A surface that mixes charged side chains with exposed aromatic rings poses a double problem: a binder must cover the greasy parts while leaving the charges either paired or in water. The target here, a bacterial DUF6265 domain-containing protein, offers such a site across its strands and loops, and the binder is a helical miniprotein of 91 residues. All structures and changes in binding below come from computation, and none was measured.

Target sequence: MSKFPTIGLSGVSPAELSWLSGNWLGQNGQDPVEEHWSPLRGNTLMGMFRWVKDGKVRFYELLAVEQDGESVFLRIKHFHPGLVGWEEKDRAHEFVLVQLKGQEAVFLELDKPNARWTVYRLEGRDRLVSYFTRENEPVTDTGMFEYTRQ

Starting binder: GITWRDRRRVRELLIKLHRAFKKAKREGKGELKKQYEKLIAELKKLGASEESLEKVKKAYKVLVASVPEGNEYAMADLWFVVMQVLDKLSQ

Folding the sequences together gives this model.
């Protein structure tokens, strides 16, 4: 039995992830990390991620939670400083929403042989947890981000 | 110190290195090594210390080990290390 579902949910919308909206600050080790998510508009939530190390940017992400057909997707592009993209111009990392329970959303990575789930969970009003995991990996502090609403 | 044109030239080498990394699983590591050697040669030409070059080499070894998984965070780390070397040379 899989750790999380593997089939995209139908009949859901980005509005159901509106709890993600806000300004989120955390740390990974000694490094500040942050995510900022827009209010719902155009049936999307738009986000950014920044990782700072030793006072300088390590990398950015641009993220979107958006409706596409009957399913909701998380799409991500990564950038070096100077906005030098990691992905090809016409490609993004894509995940489909496979589980939504209260304030927990689970997305499955598409088009990869060893796909990950990316999980966002809001605990209470002000603590956001974000992590990824694979079927045969324990969920640990590695790859986990813990944020406080600002 | 080094100029903004020097920094741009290194950035172009880093872009080529990243592209070679993305292709290495499918096409082999030859182009990745070639681009790395060009990067090291440029950093030496700009006056990078042996200590700085060793840090870059260490990050490169991790990048090479990451080829089977395509872990682009290793590329981000190499990029970061090279930018630190350039900042030191700009002082």

The target presents a mostly basic stretch (K53, D54, K56, V57, R58) and a patch of rings and hydrophobic groups (F59, H80, V84, W86). The binder meets them mainly with helix 4, which supplies positions 72 to 87, supported by helix 1. Substitutions always refer to the binder, and target residues are identified as such. Each mutant is built on the running best and compared with it, beginning with the starting design.

Q: M83 makes no steady contact, and Q84 only grazes the target's D54. Is binding diminished in the M83->D + Q84->R mutant?

A: No; it is predicted to be enhanced, and this becomes the running best. D83 rests against the target's K56, while R84 forms a salt bridge with the target's D54 and also leans on K56. Charge complementarity plausibly outweighs a new approach of the binder's R7 to that lysine, though neither substitution can be credited alone.

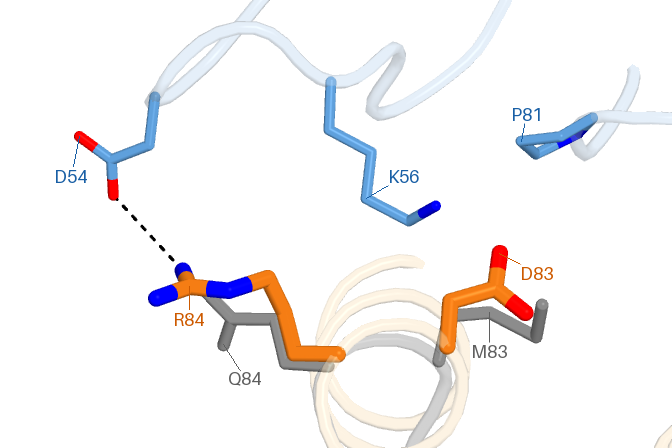
Q84->R and M83->D beside the target's D54, K56 and P81, with old side chains in gray, new ones in orange and target residues in blue. These views use one predicted model apiece and draw its polar contacts as dashes; a bond that most other predictions lack is treated as absent in the text.

Q: D77 forms a salt bridge with the target's R58, and R84 with the target's D54. Rate D77->E + R84->Q as positive, negative or null for affinity.

A: Null, by prediction, so the running best stands. The longer E77 keeps its salt bridge, while Q84 only brushes the target's D54 and K56. The arginine's bridge may therefore be dispensable, unless E77 compensates for it.

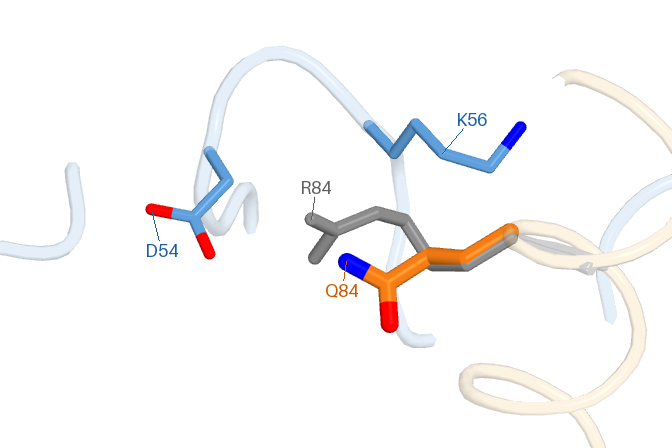
R84->Q beside the target's D54 and K56.

Q: A76 sits against the target's W86, and F80 lies across the target's K53, K56, V57 and R58. Verdict on A76->S + F80->V?

A: Strongly detrimental in the model. S76 keeps the contact and adds a hydrogen bond to the backbone of the target's R58, which the binder's Y73 now also touches. V80, however, scarcely reaches the basic stretch. Losing the ring's broad cover is a likely cost, though the serine may contribute.

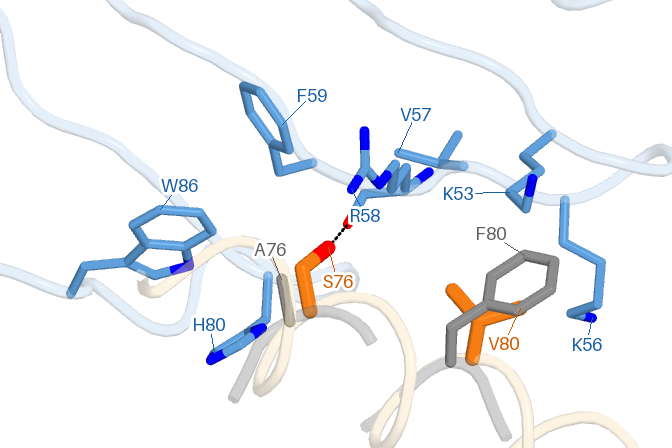
F80->V and A76->S with the target's K53, K56, V57, R58 and W86.

Q: A76 touches the target's W86, and R84 engages the target's D54 and K56. After A76->M + R84->E, how well does this binder bind?

A: It is expected to bind about as well as before, and the mutant is not kept. M76 reaches the target's R58 and F59 as well as W86. E84 still lies against the target's K56 but brings a like charge near D54. Extra packing may offset that repulsion, or both effects may be small.

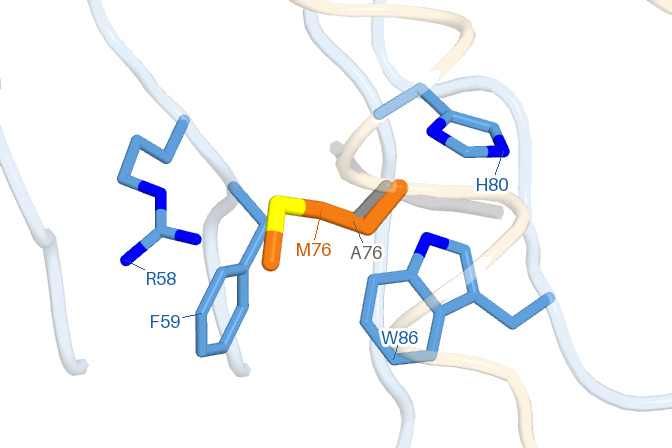
A76->M among the target's R58, F59, H80 and W86.

Q: M75 grazes the target's H80, and R84 pairs with the target's D54. Is the M75->L + R84->H mutant expected to keep, gain or lose binding?

A: Likely to lose binding. L75 remains peripheral, and H84 hardly touches the target's K56. The binder's H18 also stops packing on the target's H80, and D83 leaves K56. Since glutamine and glutamate appear tolerable at 84, these wider losses may matter more than the missing salt bridge.

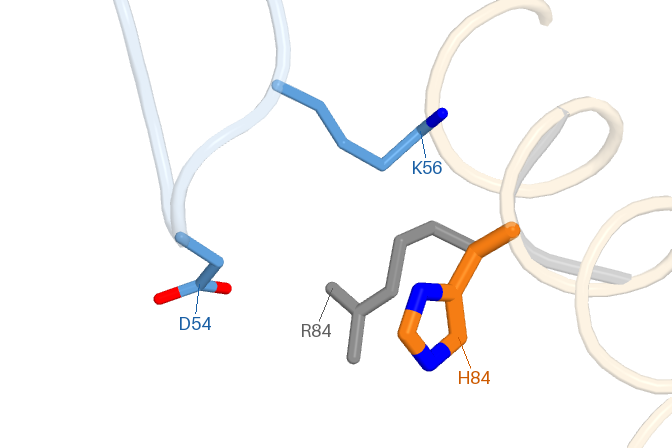
R84->H beside the target's D54 and K56.

Q: On helix 1, H18 hydrogen-bonds to the target's H80 and packs against both it and W86, while on helix 4 R84 pairs with the target's D54. Does H18->L + R84->Y compromise binding relative to the running best?

A: Yes, the prediction is weaker binding. L18 cannot make the hydrogen bond and only skims the target's H80, V84 and G85. Y84 loses the salt bridge, and the binder's E72 comes near the target's like-charged E87. Any of these could contribute.

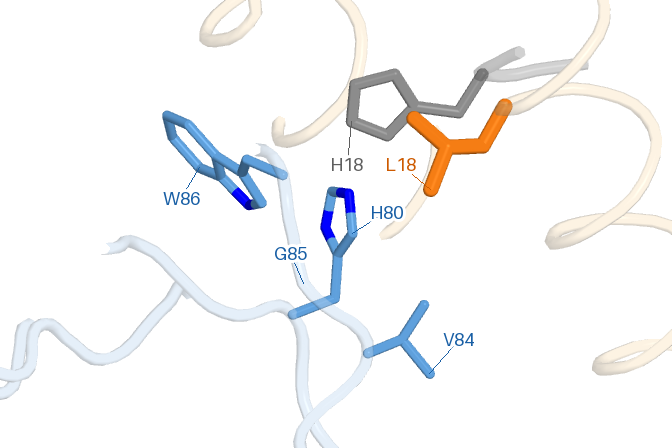
H18->L near the target's H80, V84, G85 and W86.

Q: A76 rests on the target's W86, and D83 on the target's K56. Is binding diminished in the A76->L + D83->M mutant?

A: Yes, predicted binding is greatly diminished, and no reliable bound arrangement emerges from which to read contacts. The starting design accommodates M83, which casts suspicion on the leucine. Its branched side chain may fit poorly where flexible methionine can adapt.

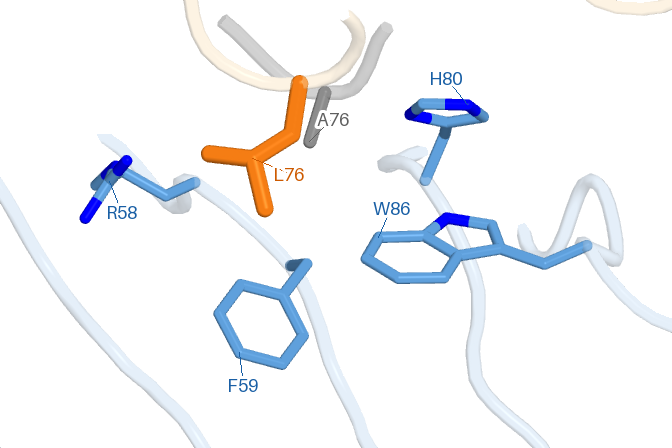
A76->L with the target's R58, F59, H80 and W86.

Q: R11, on helix 1, brushes the target's P81, G82 and V84, and F80 covers the target's K53, K56, V57 and R58. How does R11->Y + F80->W rate for affinity?

A: Positive in the prediction, and both substitutions enter the running best. W80 hydrogen-bonds to the backbone of the target's K53 and packs along K53, D54 and K56. Tryptophan offers a wide face for the lysines' carbon chains, plus an NH donor that phenylalanine lacks. Y11 has no steady contact, so W80 is the more plausible contributor, although it is not tested alone.

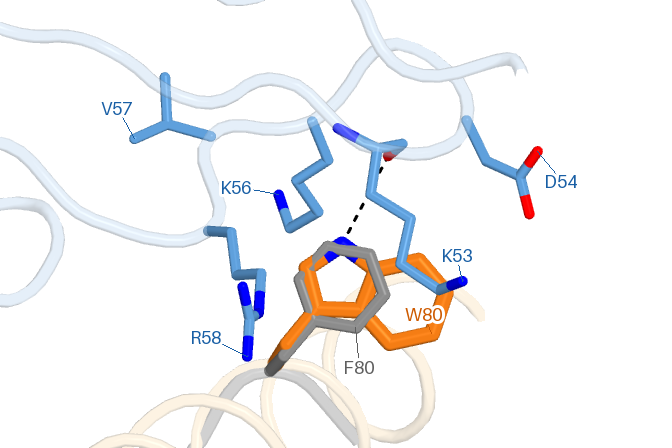
F80->W against the target's K53, D54, K56, V57 and R58.

Q: E72 lies against the target's W86, and R84 against the target's D54 and K56. Verdict on E72->F + R84->F?

A: Detrimental, as computed. Both rings find something to rest on, F72 on the target's W86 and F84 on its K56, but the salt bridge goes. The binder's H18 trades packing on the target's H80 for a hydrogen bond to the W86 backbone. The rings seem to replace charges without reaching any new partner.

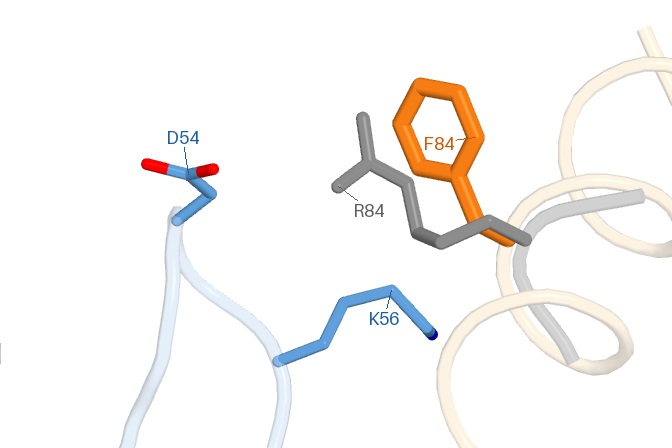
R84->F beside the target's D54 and K56.

Q: A76 touches the target's W86, and W79 covers the target's H80 and V84. After A76->Q + W79->L, how well does this binder bind?

A: Far less well, according to the model, which cannot place the binder with confidence. Any explanation is thus tentative: leucine offers less surface than tryptophan, and glutamine puts a polar amide beside the target's rings.

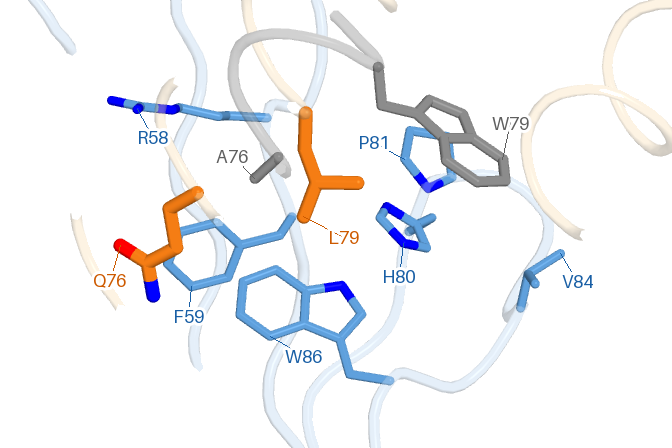
A76->Q and W79->L with the target's F59, H80, V84 and W86.

Q: M75 has only a glancing contact with the target's H80, while R84 bridges to the target's D54. Should we expect M75->K + R84->Y to keep, gain or lose binding?

A: Likely to lose binding. K75 skims the target's H80 and W86, Y84 scarcely meets its K56, and the binder's H18 stops packing on W86. Every mutant with a ring at 84 fares worse, hinting that a flexible polar chain suits this spot, but each carries a second substitution.

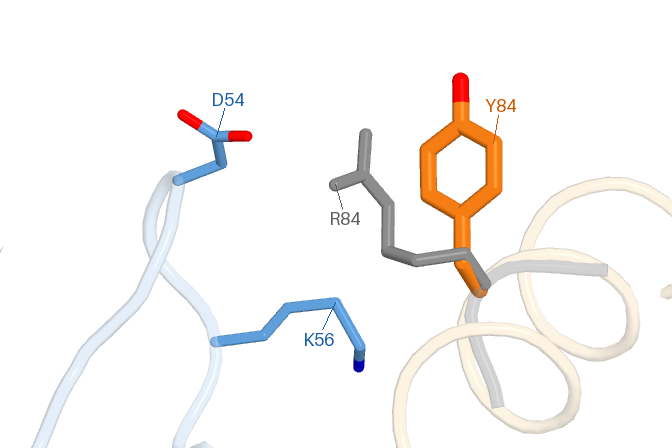
R84->Y beside the target's D54 and K56.

Q: E72 contacts the target's W86, and W80 hydrogen-bonds to the backbone of the target's K53. Does E72->Y + W80->F compromise binding?

A: Yes, in the prediction it does. Y72 stays on the target's W86, and the binder's H18 gains a hydrogen bond to that residue's backbone. F80 regains its original contacts but cannot donate the bond to the target's K53. This supports tryptophan at 80, although a ring at 72 could share the blame.

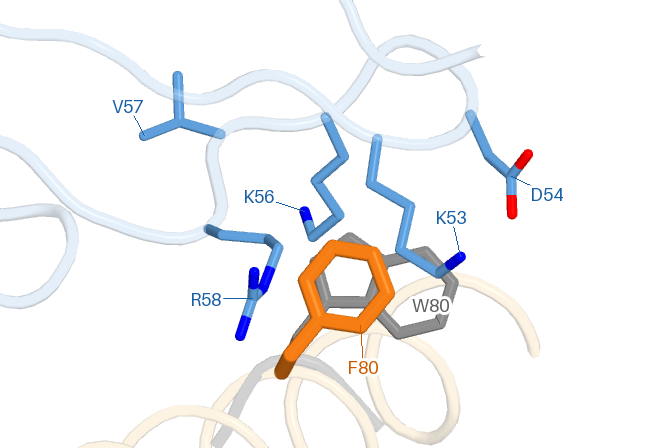
W80->F against the target's K53, D54, K56, V57 and R58.

Q: D77 pairs with the target's R58, and W80 lies along the target's K53, D54 and K56. Is binding diminished in the D77->N + W80->M mutant?

A: Yes, the predicted drop is large. Neutral N77 has no steady partner, and M80 touches the target's two lysines without a hydrogen bond. The binder's R84 picks up bonds to the backbone of the target's K53 and D54, but these apparently cannot replace an ion pair and a large ring.

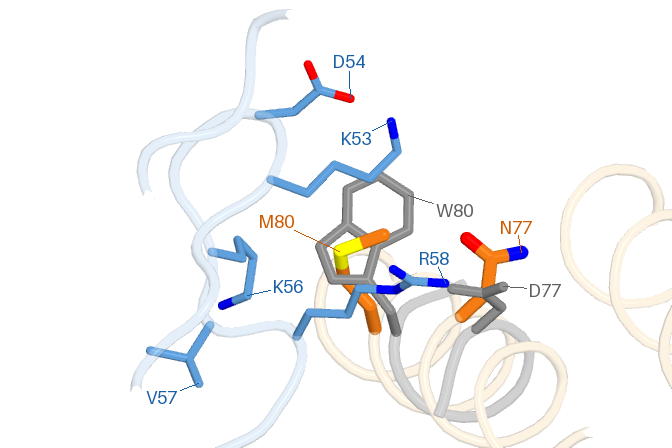
W80->M and D77->N with the target's K53, D54, K56 and R58.

Q: The binder's K58, on helix 3, has no steady target contact, and Y73 packs against the target's F59 and W86. Is K58->F + Y73->F positive, negative or null for affinity?

A: Negative, most likely. The binder's F58 still has no steady partner, while F73 keeps both contacts and adds the target's R58. The contacts do not explain the predicted loss.

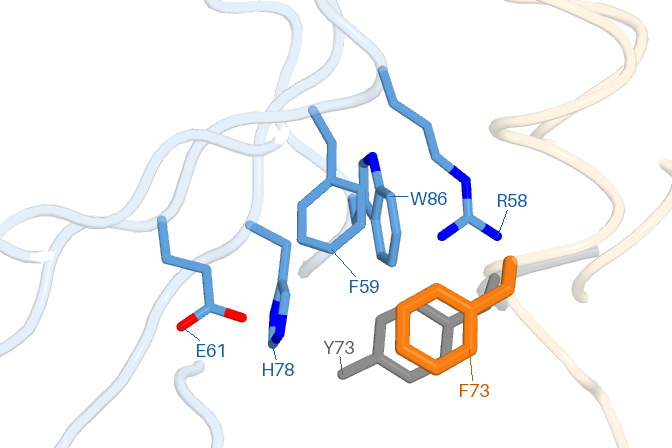
Y73->F near the target's R58, F59, E61, H78 and W86.

Q: M75 skims the target's H80, and A76 sits on the target's W86. Verdict on M75->Q + A76->V?

A: Predicted to be severely detrimental. Q75 stays marginal, and V76 touches the target's R58, F59 and W86, just as methionine does. Further along the helix, however, W80 loses its hydrogen bond, D83 leaves the target's K56, and R84 nears that lysine's like charge. Valine branches next to the backbone and may shift how the helix sits.

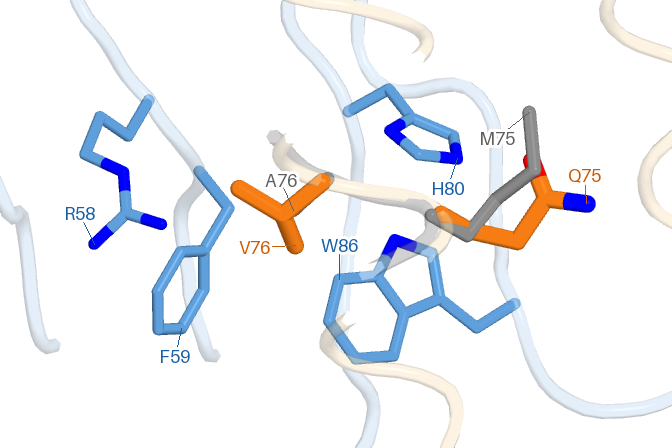
A76->V and M75->Q with the target's R58, F59, H80 and W86.

Q: W79 packs against the target's H80 and V84, and D87 forms a salt bridge with the target's K56. After W79->F + D87->Q, how well does this binder bind?

A: Much less well, by prediction. F79 keeps the target's H80 but exchanges V84 for P81, and Q87 touches the target's K56 without balancing its charge. The binder's R84 comes off that lysine and hydrogen-bonds to the backbone of the target's D54. The smaller ring and the lost ion pair may both matter.

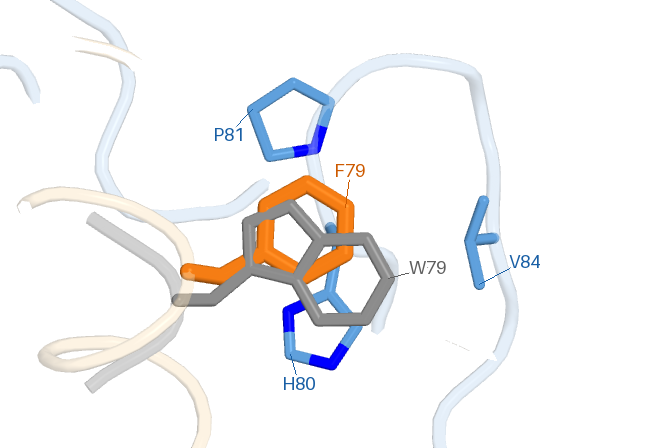
W79->F near the target's H80, P81 and V84.

Q: W79 covers the target's H80 and V84, and W80 the target's K53, D54 and K56. Is W79->N + W80->Y expected to keep, gain or lose binding?

A: Likely to lose a great deal, with no trustworthy complex modelled. Tyrosine preserves a ring at 80, so the small, polar asparagine at 79 seems the harsher change, though the two cannot be separated.

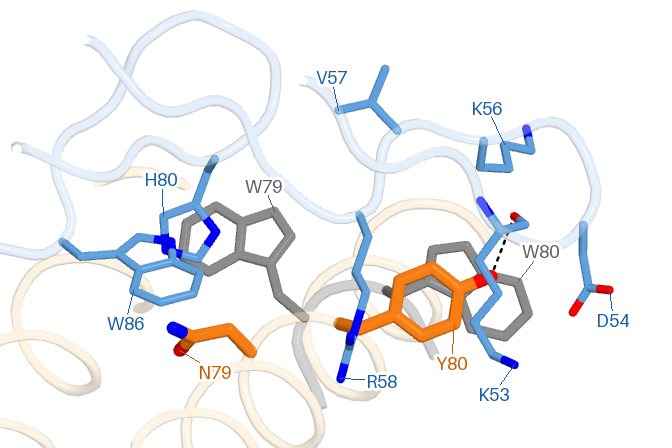
W80->Y and W79->N with the target's K53, K56, H80 and W86.

Q: M75 grazes the target's H80, and D87 pairs with the target's K56. Does M75->S + D87->T compromise binding relative to the running best?

A: Yes, heavily in the model. S75 remains marginal, and T87 replaces the salt bridge with a hydrogen bond. On helix 1, K22 loses its salt bridge to the target's E88, and H18 swaps packing on the target's H80 for a bond to the W86 backbone. Both mutants that neutralize position 87 fare much worse, suggesting that its charge matters.

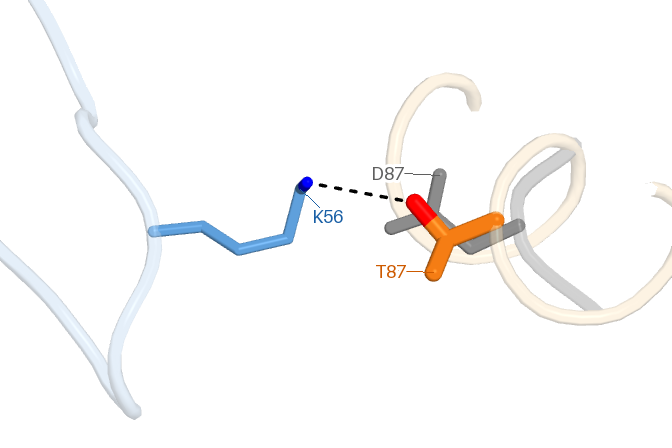
D87->T beside the target's K56.

The overall best design carries R11->Y + F80->W + M83->D + Q84->R. It is predicted to bind far better than the starting design, with a confidently modelled interface.

Final binder: GITWRDRRRVYELLIKLHRAFKKAKREGKGELKKQYEKLIAELKKLGASEESLEKVKKAYKVLVASVPEGNEYAMADLWWVVDRVLDKLSQ

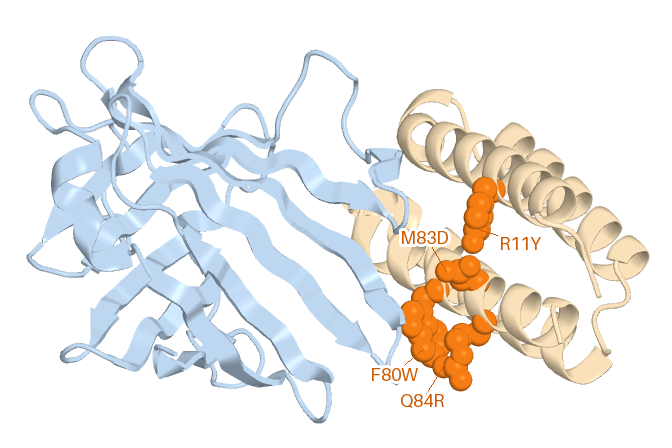
The whole final complex, with the target in pale blue, the binder in pale orange and side chains that differ from the start as orange spheres.

Because the substitutions come in pairs, preferences at single positions are inferences. The predictions favor two adjacent tryptophans on helix 4: W79 over the target's H80 and V84, and W80 along the target's K53, D54 and K56, with a backbone hydrogen bond. Around them they favor acids, with aspartate or glutamate at 77 for the target's R58 and aspartates at 83 and 87 for its K56. Arginine at 84 complements the target's D54, though glutamine and glutamate appear tolerable.

Against the target's W86, the favored set is E72, Y73 and alanine at 76, where methionine also seems to fit. Helix 1 completes the interface, with I15 on the target's V84, H18 hydrogen-bonded to its H80, and K22 paired with its E88.

The predictions argue against shrinking either tryptophan, neutralizing 77 or 87, placing rings at 72 or 84, and putting branched or polar side chains at 76. They also favor leaving M75 alone, since every mutant that replaces it fares worse despite its slight contact with the target.